The binder, a nanobody, covered a mostly helical surface of ER membrane protein complex subunit 2 from Protostomia, where glutamates lay among aromatic and aliphatic side chains. All structures and effects on binding were computational predictions, not measurements.

Target sequence: MSDFEAWNKLADLYLYECDYKHAAFCMEEMILSNPSNHLYYQRYAEIKYTEGGTENLELARAYYSQACLLCPNNLRSLYGLLLVSQ

Starting nanobody: EVQLQASGGGLVQAGGSLRLSCAASGSDVSFRLAAWYRQSPGKERELVAKSYPGYTWYADSVKGRFTISNDAAKNTVDLQMNSLKPEDTAVYYCNALLTARRGGVLGVNYVWGQGTQVTVSS

Structure prediction before any mutation:
């Protein structure tokens, strides 16, 4: 199992337990490994959006924006960006 | 346009110390993840140390000799290198995933700094 796959599986386990902080940590590790993959920024943003609170929503906006920059056709990130901009 | 500037390299005798600094431009900078890499001639770039909030990691070759630390007031991530050996001779690069505010808007940035040369003589 690659380090990449291990981190991704660990993030899923943390999300199953609603451990948002550790799930977000896993996404940042995956971003370091593959910084051009827009899906990791999207997942980080979704975690922070779900966690909620003013600071986390601002982080979600920043990461959704980056996902859209890397992939303009990422509709989930575009929708997320609209949600946090309300 | 967030930039990382690595500095602090130089020539030092074996057993000596150097402190490298990686400074980020921008306001409200928060290092989500920061790392120092090094590359010797003819070798692949290798991870030396990395820092997250509340967690640090070191390569076995430097553990106990190198310390990574974050200085939020200076927007820097530093690498304190003690008990230097000739084998530590390399170009050192910093790399970070960080958030920073520009024009009131928070953004995320993945950035490499330029290298700083460390040379350890026998």
């Amino acid at each position: 199992m690659s380090d990449f796959e291990a981190w991704n599986k660990l993030a899923d386990l943390y999300l199953y337990e609603c451990d948002y902080k550790h799930a977000a940590f896993c996404m940042e590790e995956m971003i370091l490994s593959n910084p051009s993959n827009h899906l990791y920024y999207q997942r980080y943003a979704e975690i922070k959006y779900t966690e909620g609170g003013t600071e986390n929503l601002e982080l979600a906006r920043a990461y959704y924006s980056q996902a859209c920059l890397l992939c303009p056709n990422n509709l989930r990130s575009l929708y997320g960006l609209l949600l946090v901009s309300q | 346009e967030v930039q990382l500037q690595a500095s602090g390299g130089g020539l030092v005798q074996a057993g000596g110390s150097l402190r490298l600094s990686c400074a980020a431009s921008g306001s409200d900078v928060s290092f989500r993840l920061a790392a120092w890499y090094r590359q010797s001639p003819g070798k692949e770039r290798e991870l030396v140390a990395k820092s997250y909030p509340g967690y640090t990691w070191y390569a076995d070759s430097v553990k106990g000799r190198f310390t990574i630390s974050n200085d939020a007031a200076k927007n820097t991530v530093d690498l304190q290198m003690n008990s230097l050996k000739p084998e530590d001779t390399a170009v050192y690069y910093c790399n970070a995933l960080l958030t920073a505010r520009r024009g009131g808007v928070l953004g995320v940035n993945y950035v490499w700094g330029q290298g700083t040369q460390v040379t350890v003589s026998s």

Residues were numbered sequentially along each chain, not by an antibody convention. Every replacement was in the binder, and each mutant was built from and compared with the incumbent, the best design up to that point.

## Mutant 1

V108G and Y110W altered CDR3, where V108 lay against target Y41, A62, Y63 and Q66, and Y110 against target P35. Introducing them gave much looser predicted binding. No reliable pose emerged. Glycine may have emptied a well-filled site, although the larger tryptophan could also have interfered.

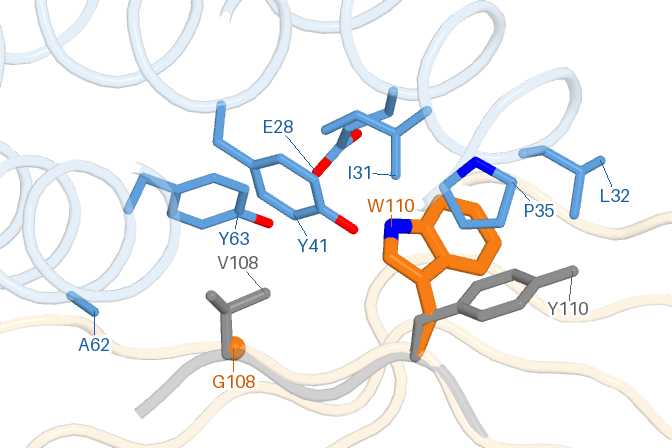
V108G and Y110W laid onto the earlier design's pose near target Y41, Y63 and P35, with old side chains gray, new ones orange and target residues blue. The close-ups each come from a single predicted structure, whose polar contacts are dashed; the discussion ignores those that don't recur across predictions.

## Mutant 2

R32Y replaced a CDR1 arginine that formed a salt bridge with target E28 and a hydrogen bond with Y44. L106Y replaced a CDR3 leucine resting on target E58, L59 and A62. For this mutant, binding probably deteriorated sharply. Its placement was uncertain, perhaps because the rings fitted poorly.

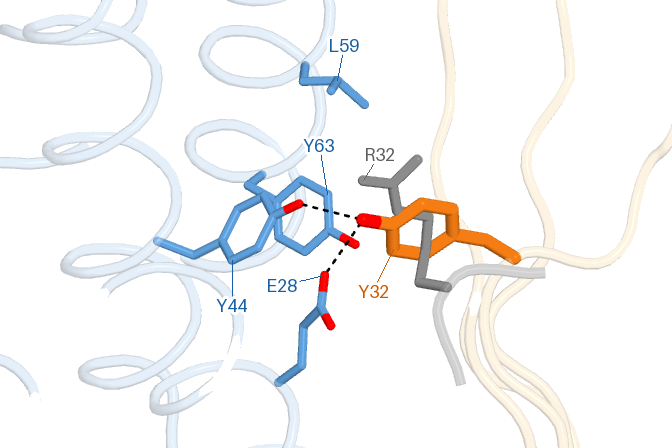
R32Y with target E28, Y44, L59 and Y63.

## Mutant 3

T99R, R101Y and L106I all fell in CDR3. T99 had grazed target L59 and Y63, R101 had paired with E58, and L106 had lain beside that glutamate. The result was predicted to be a far looser binder than the incumbent, with no dependable pose. Tyrosine could not preserve the charge pair, which may have contributed.

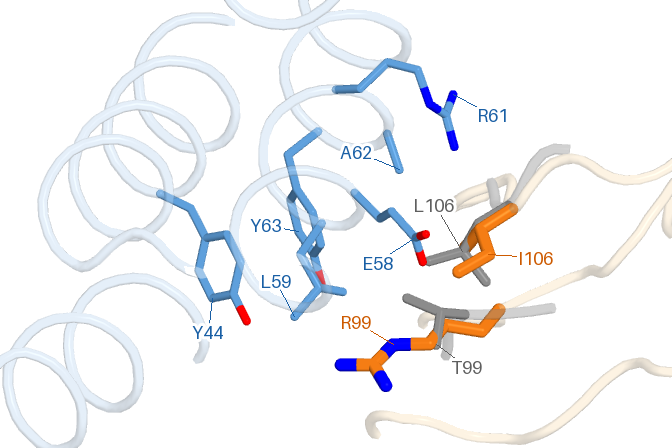
L106I and T99R with target E58, L59, A62 and Y63.

## Mutant 4

L33I changed a CDR1 contact with target L32, and L106K changed the leucine over target L59 and A62. With both introduced, modelled binding was much weaker. The binder could not be placed reliably. Lysine plausibly suited the nonpolar patch poorly, despite nearby target E58.

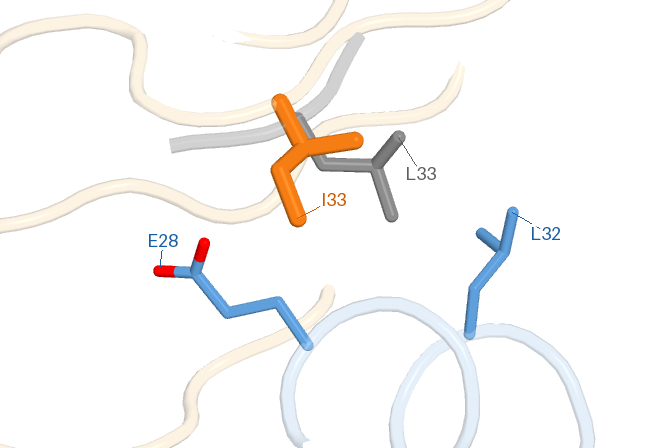
L33I laid onto the earlier design's pose, with target E28 and L32.

## Mutant 5

L106M and V108E replaced the aliphatic residues on either side of target A62. Binding probably worsened greatly, and the pose was unresolved. Burying a carboxylate against target Y41 and Y63 was a likely cost, though methionine's share was unknown.

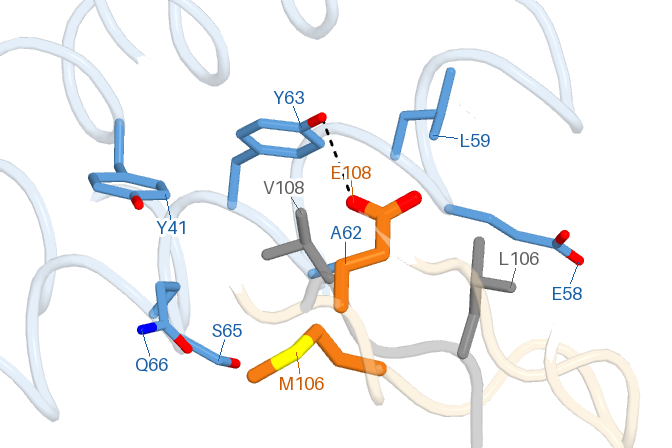
L106M and V108E with target Y41, L59, A62 and Y63.

## Mutant 6

L97W, L106I and Y110M changed CDR3 residues touching target I31, L59 and P35, respectively. This combination yielded a far looser predicted binder than the incumbent. No credible pose was found. All three stayed hydrophobic, suggesting that shape also mattered.

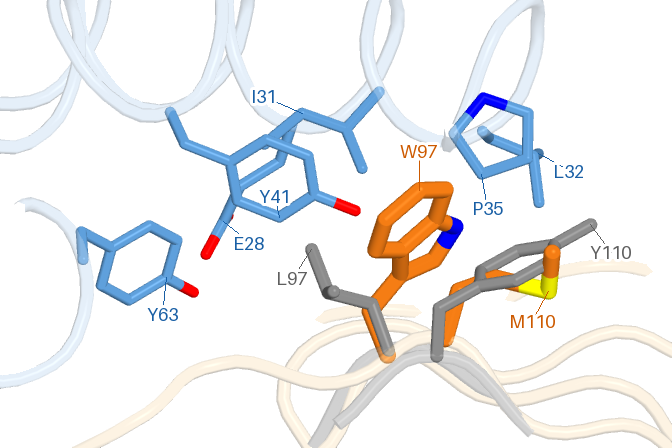
L97W and Y110M laid onto the earlier design's pose, with target I31, L32 and P35.

## Mutant 7

R32E reversed the charge paired with target E28, and Y55N replaced a CDR2 ring lying against target F25. Introducing them loosened predicted binding. E32 sat near the like-charged target E28, and N55 made no lasting contact, so repulsion and lost packing were both plausible causes.

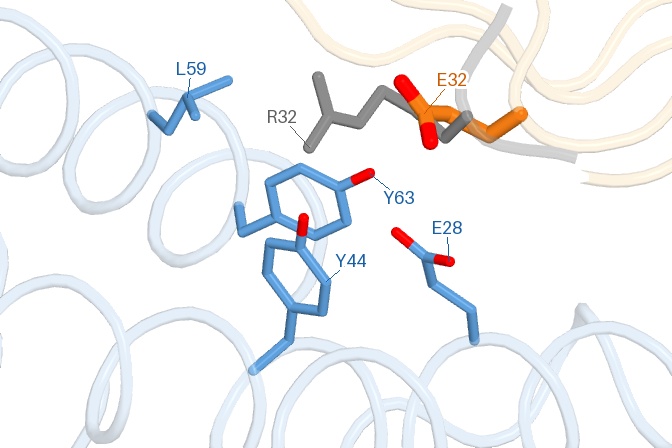
R32E with target E28, Y44, L59 and Y63.

## Mutant 8

R32H replaced the same arginine. Y52L replaced a CDR2 tyrosine that touched target F25 and hydrogen-bonded to E29. For this mutant, binding probably improved, and it became the incumbent.

H32 hydrogen-bonded to target E28 and Y63 and lay against E28 and Y44. L52 kept contact with target F25 and E29 while also reaching E28 and L32. Binder L33, K50 and P53 gained contacts with target I31, L32 and E28, respectively. The smaller side chains may have allowed a closer fit that outweighed the lost salt bridge.

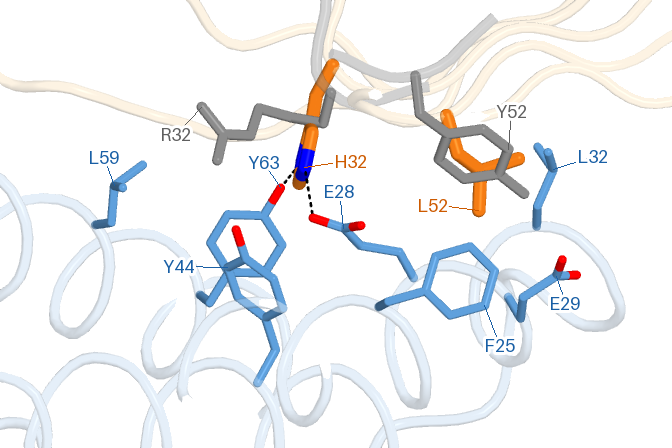
R32H and Y52L with target F25, E28, E29, L32, Y44 and Y63.

## Mutant 9

L52R replaced the newly installed leucine, while A100V and N109Q changed CDR3 positions without steady contacts. The outcome was a looser predicted binder than the incumbent. R52 formed salt bridges with target E28 and E29 but did not reach L32, and binder P53 left E28. V100 and Q109 remained unengaged. The contacts did not establish which replacement was responsible.

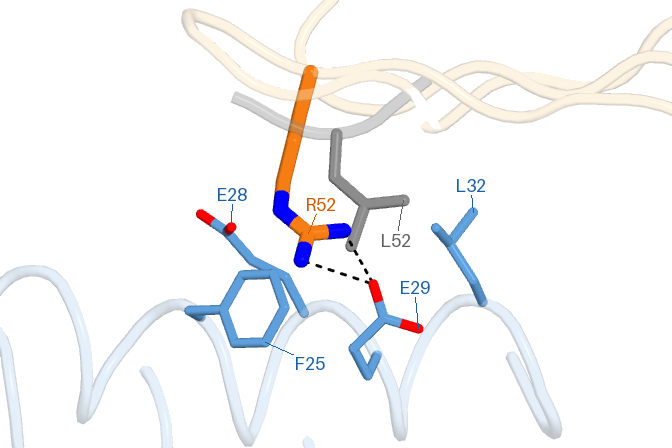
L52R with target F25, E28, E29 and L32.

## Mutant 10

L52R, again replacing the leucine on target F25 and L32, was paired with V105E in CDR3, whose valine only brushed target R61. With these introduced, predicted binding was much looser. R52 again bridged the glutamates, but E105 formed no salt bridge with target R61. Binder H32 settled against target Y63 and, like P53, lost contact with E28. These shifts did not clearly explain the size of the decline.

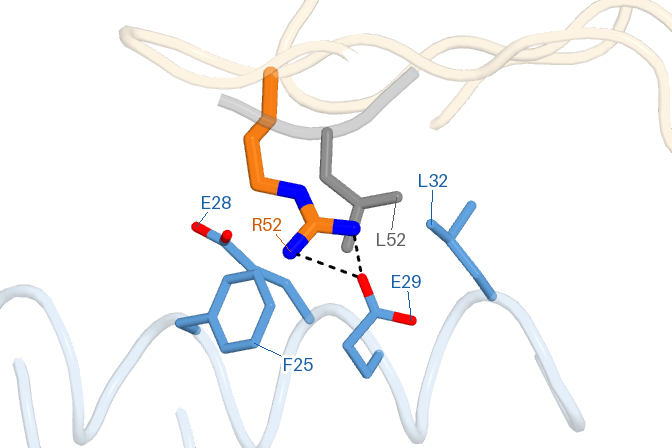
L52R beside target F25, E28, E29 and L32.

## Mutant 11

Here L52R accompanied S30T, at a CDR1 position with no stable contact, and G107V, at a CDR3 glycine that skimmed target A62. Binding probably strengthened, and all three replacements passed into the new incumbent.

R52 bridged target E28 and E29 and now also hydrogen-bonded to the F25 backbone. Binder L97 gained target E28, and L33 exchanged I31 for E29. Binder H32 gained packing with target Y63 but lost its E28 hydrogen bond and Y44 packing. T30 and V107 added no direct contacts. Since L52R had fared poorly in other combinations, they may have helped by shaping the loops, but no mutant isolated that effect.

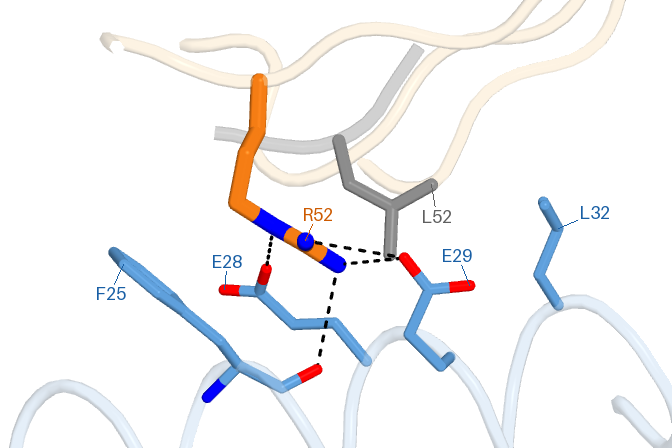
L52R near target F25, E28, E29 and L32.

## Mutant 12

L33F, L97V and L106V replaced three leucines. L33 had touched target E28, E29 and L32, and L97 had touched E28 and I31. L106 had covered target E58, L59 and A62, with a backbone hydrogen bond to R61. The mutant was predicted to bind far more loosely than the incumbent and had no trustworthy pose. Phenylalanine may have crowded its site while the valines fell short of theirs.

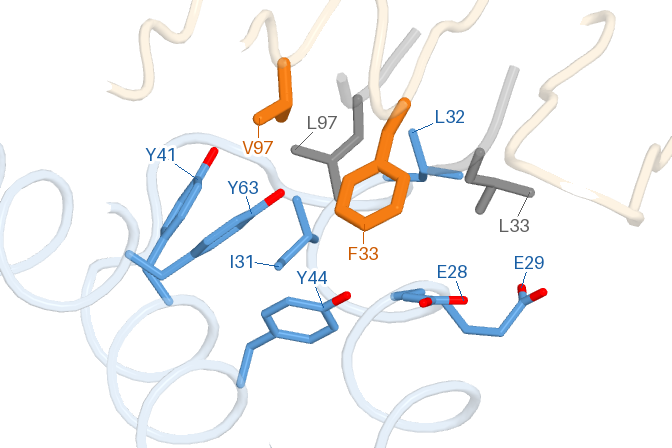
L33F and L97V with target E28, E29, I31 and L32.

## Mutant 13

T30S restored the noncontacting serine. H32Q replaced a ring that touched target E28 and hydrogen-bonded to Y44 and Y63, and V108A shortened the valine among target Y41, A62, Y63 and Q66. Introducing them weakened predicted binding. Q32 kept only the Y63 hydrogen bond, and A108 no longer reached Y41 or Q66. New contacts from binder L97 and T99 apparently did not compensate.

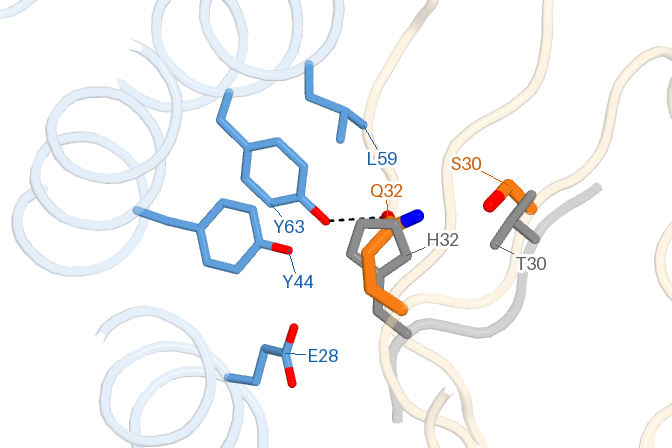
H32Q and T30S with target E28, Y44, L59 and Y63.

## Mutant 14

H32Q was combined with L33A and Y110F, whose original residues both touched target L32. For this mutant, binding probably declined. Q32 only grazed the histidine's partners, A33 retained just target L32, and F110 just P35. Binder V108 also lost target Y41. Thinner packing was a likely cause, despite gains by binder R52 and Y55.

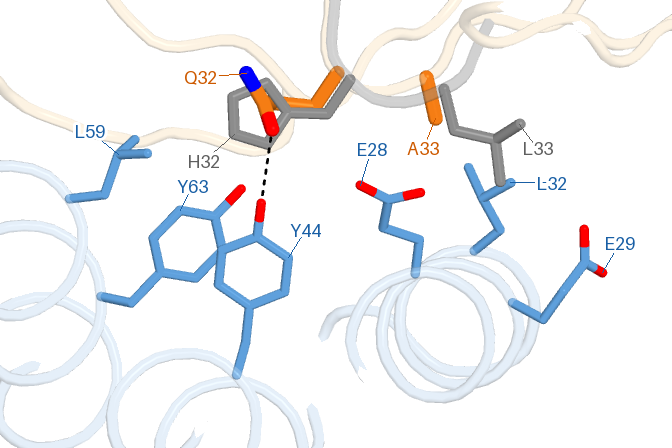
H32Q and L33A with target E28, E29, L32, Y44 and Y63.

## Mutant 15

L97F enlarged the residue on target E28 and I31, and R101H replaced the salt-bridge partner of target E58. The resulting binder was predicted to be far looser than the incumbent. F97 reached target P35, Y41 and Y63 but left E28, while binder V108 lost Y41. H101 offered target E58 only a hydrogen bond. The ring may have displaced useful packing while the charge pair was also lost.

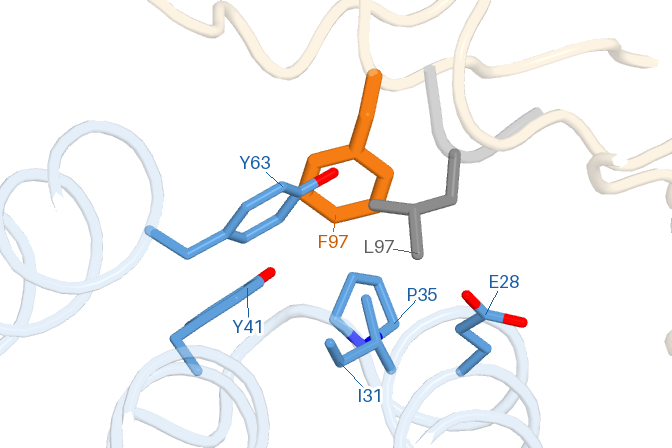
L97F with target E28, I31, P35, Y41 and Y63.

## Mutant 16

R52K replaced the arginine engaging target F25, E28 and E29, and Y110F removed the hydroxyl from the ring on target L32 and P35. Introducing them gave much looser predicted binding. K52 kept the salt bridges and backbone hydrogen bond. However, F110 lost target L32, binder H32 lost packing with E28 and Y63, and binder L33 lost E29. Other contacts were gained, so the large decline was not well explained.

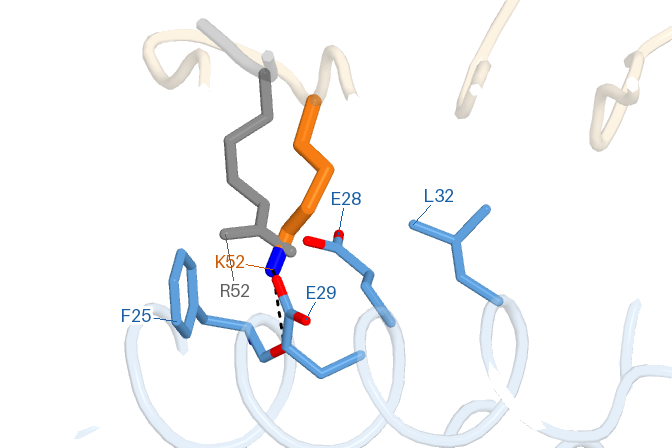
R52K with target F25, E28, E29 and L32.

## What the predictions favored

The best design was mutant 11, carrying S30T, R32H, Y52R and G107V relative to the start. Its modelled interface was confident and its predicted binding far better than the starting nanobody's.

Final nanobody: EVQLQASGGGLVQAGGSLRLSCAASGSDVTFHLAAWYRQSPGKERELVAKSRPGYTWYADSVKGRFTISNDAAKNTVDLQMNSLKPEDTAVYYCNALLTARRGGVLVVNYVWGQGTQVTVSS

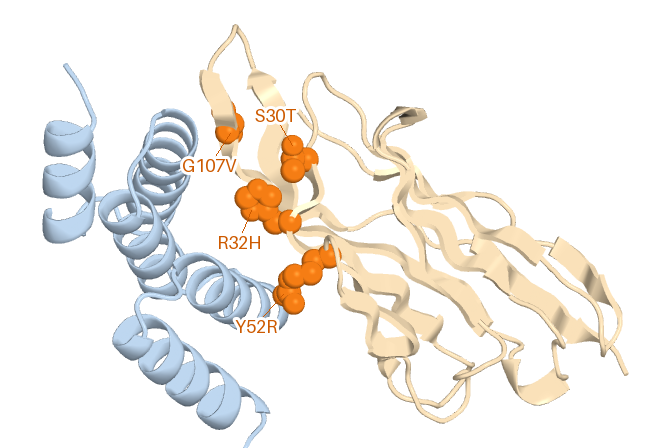
The final complex, with the target pale blue, the binder pale orange and side chains differing from the start as orange spheres.

The predictions favored positive charges facing the target's glutamates: binder K50 at E29, R101 at E58, and R52 at E28 and E29, the last only alongside T30 and V107. At binder position 32, they favored histidine, a compact ring able to hydrogen-bond to target Y44 and Y63.

The nonpolar contacts favored medium-sized aliphatic side chains: binder L33 on target L32, L97 on I31, L106 on L59 and A62, and V108 among Y41, Y63 and Q66. Binder Y110 covered target L32 and P35. Every mutant that altered L106 lost a reliable pose.

The predictions argued against an acid facing target E28, charges at binder positions 106 and 108, aromatic bulk at 33 and 97, and shrinking V108. Because replacements always came in combination, these preferences remained inferences, and even conservative swaps could not be assumed harmless.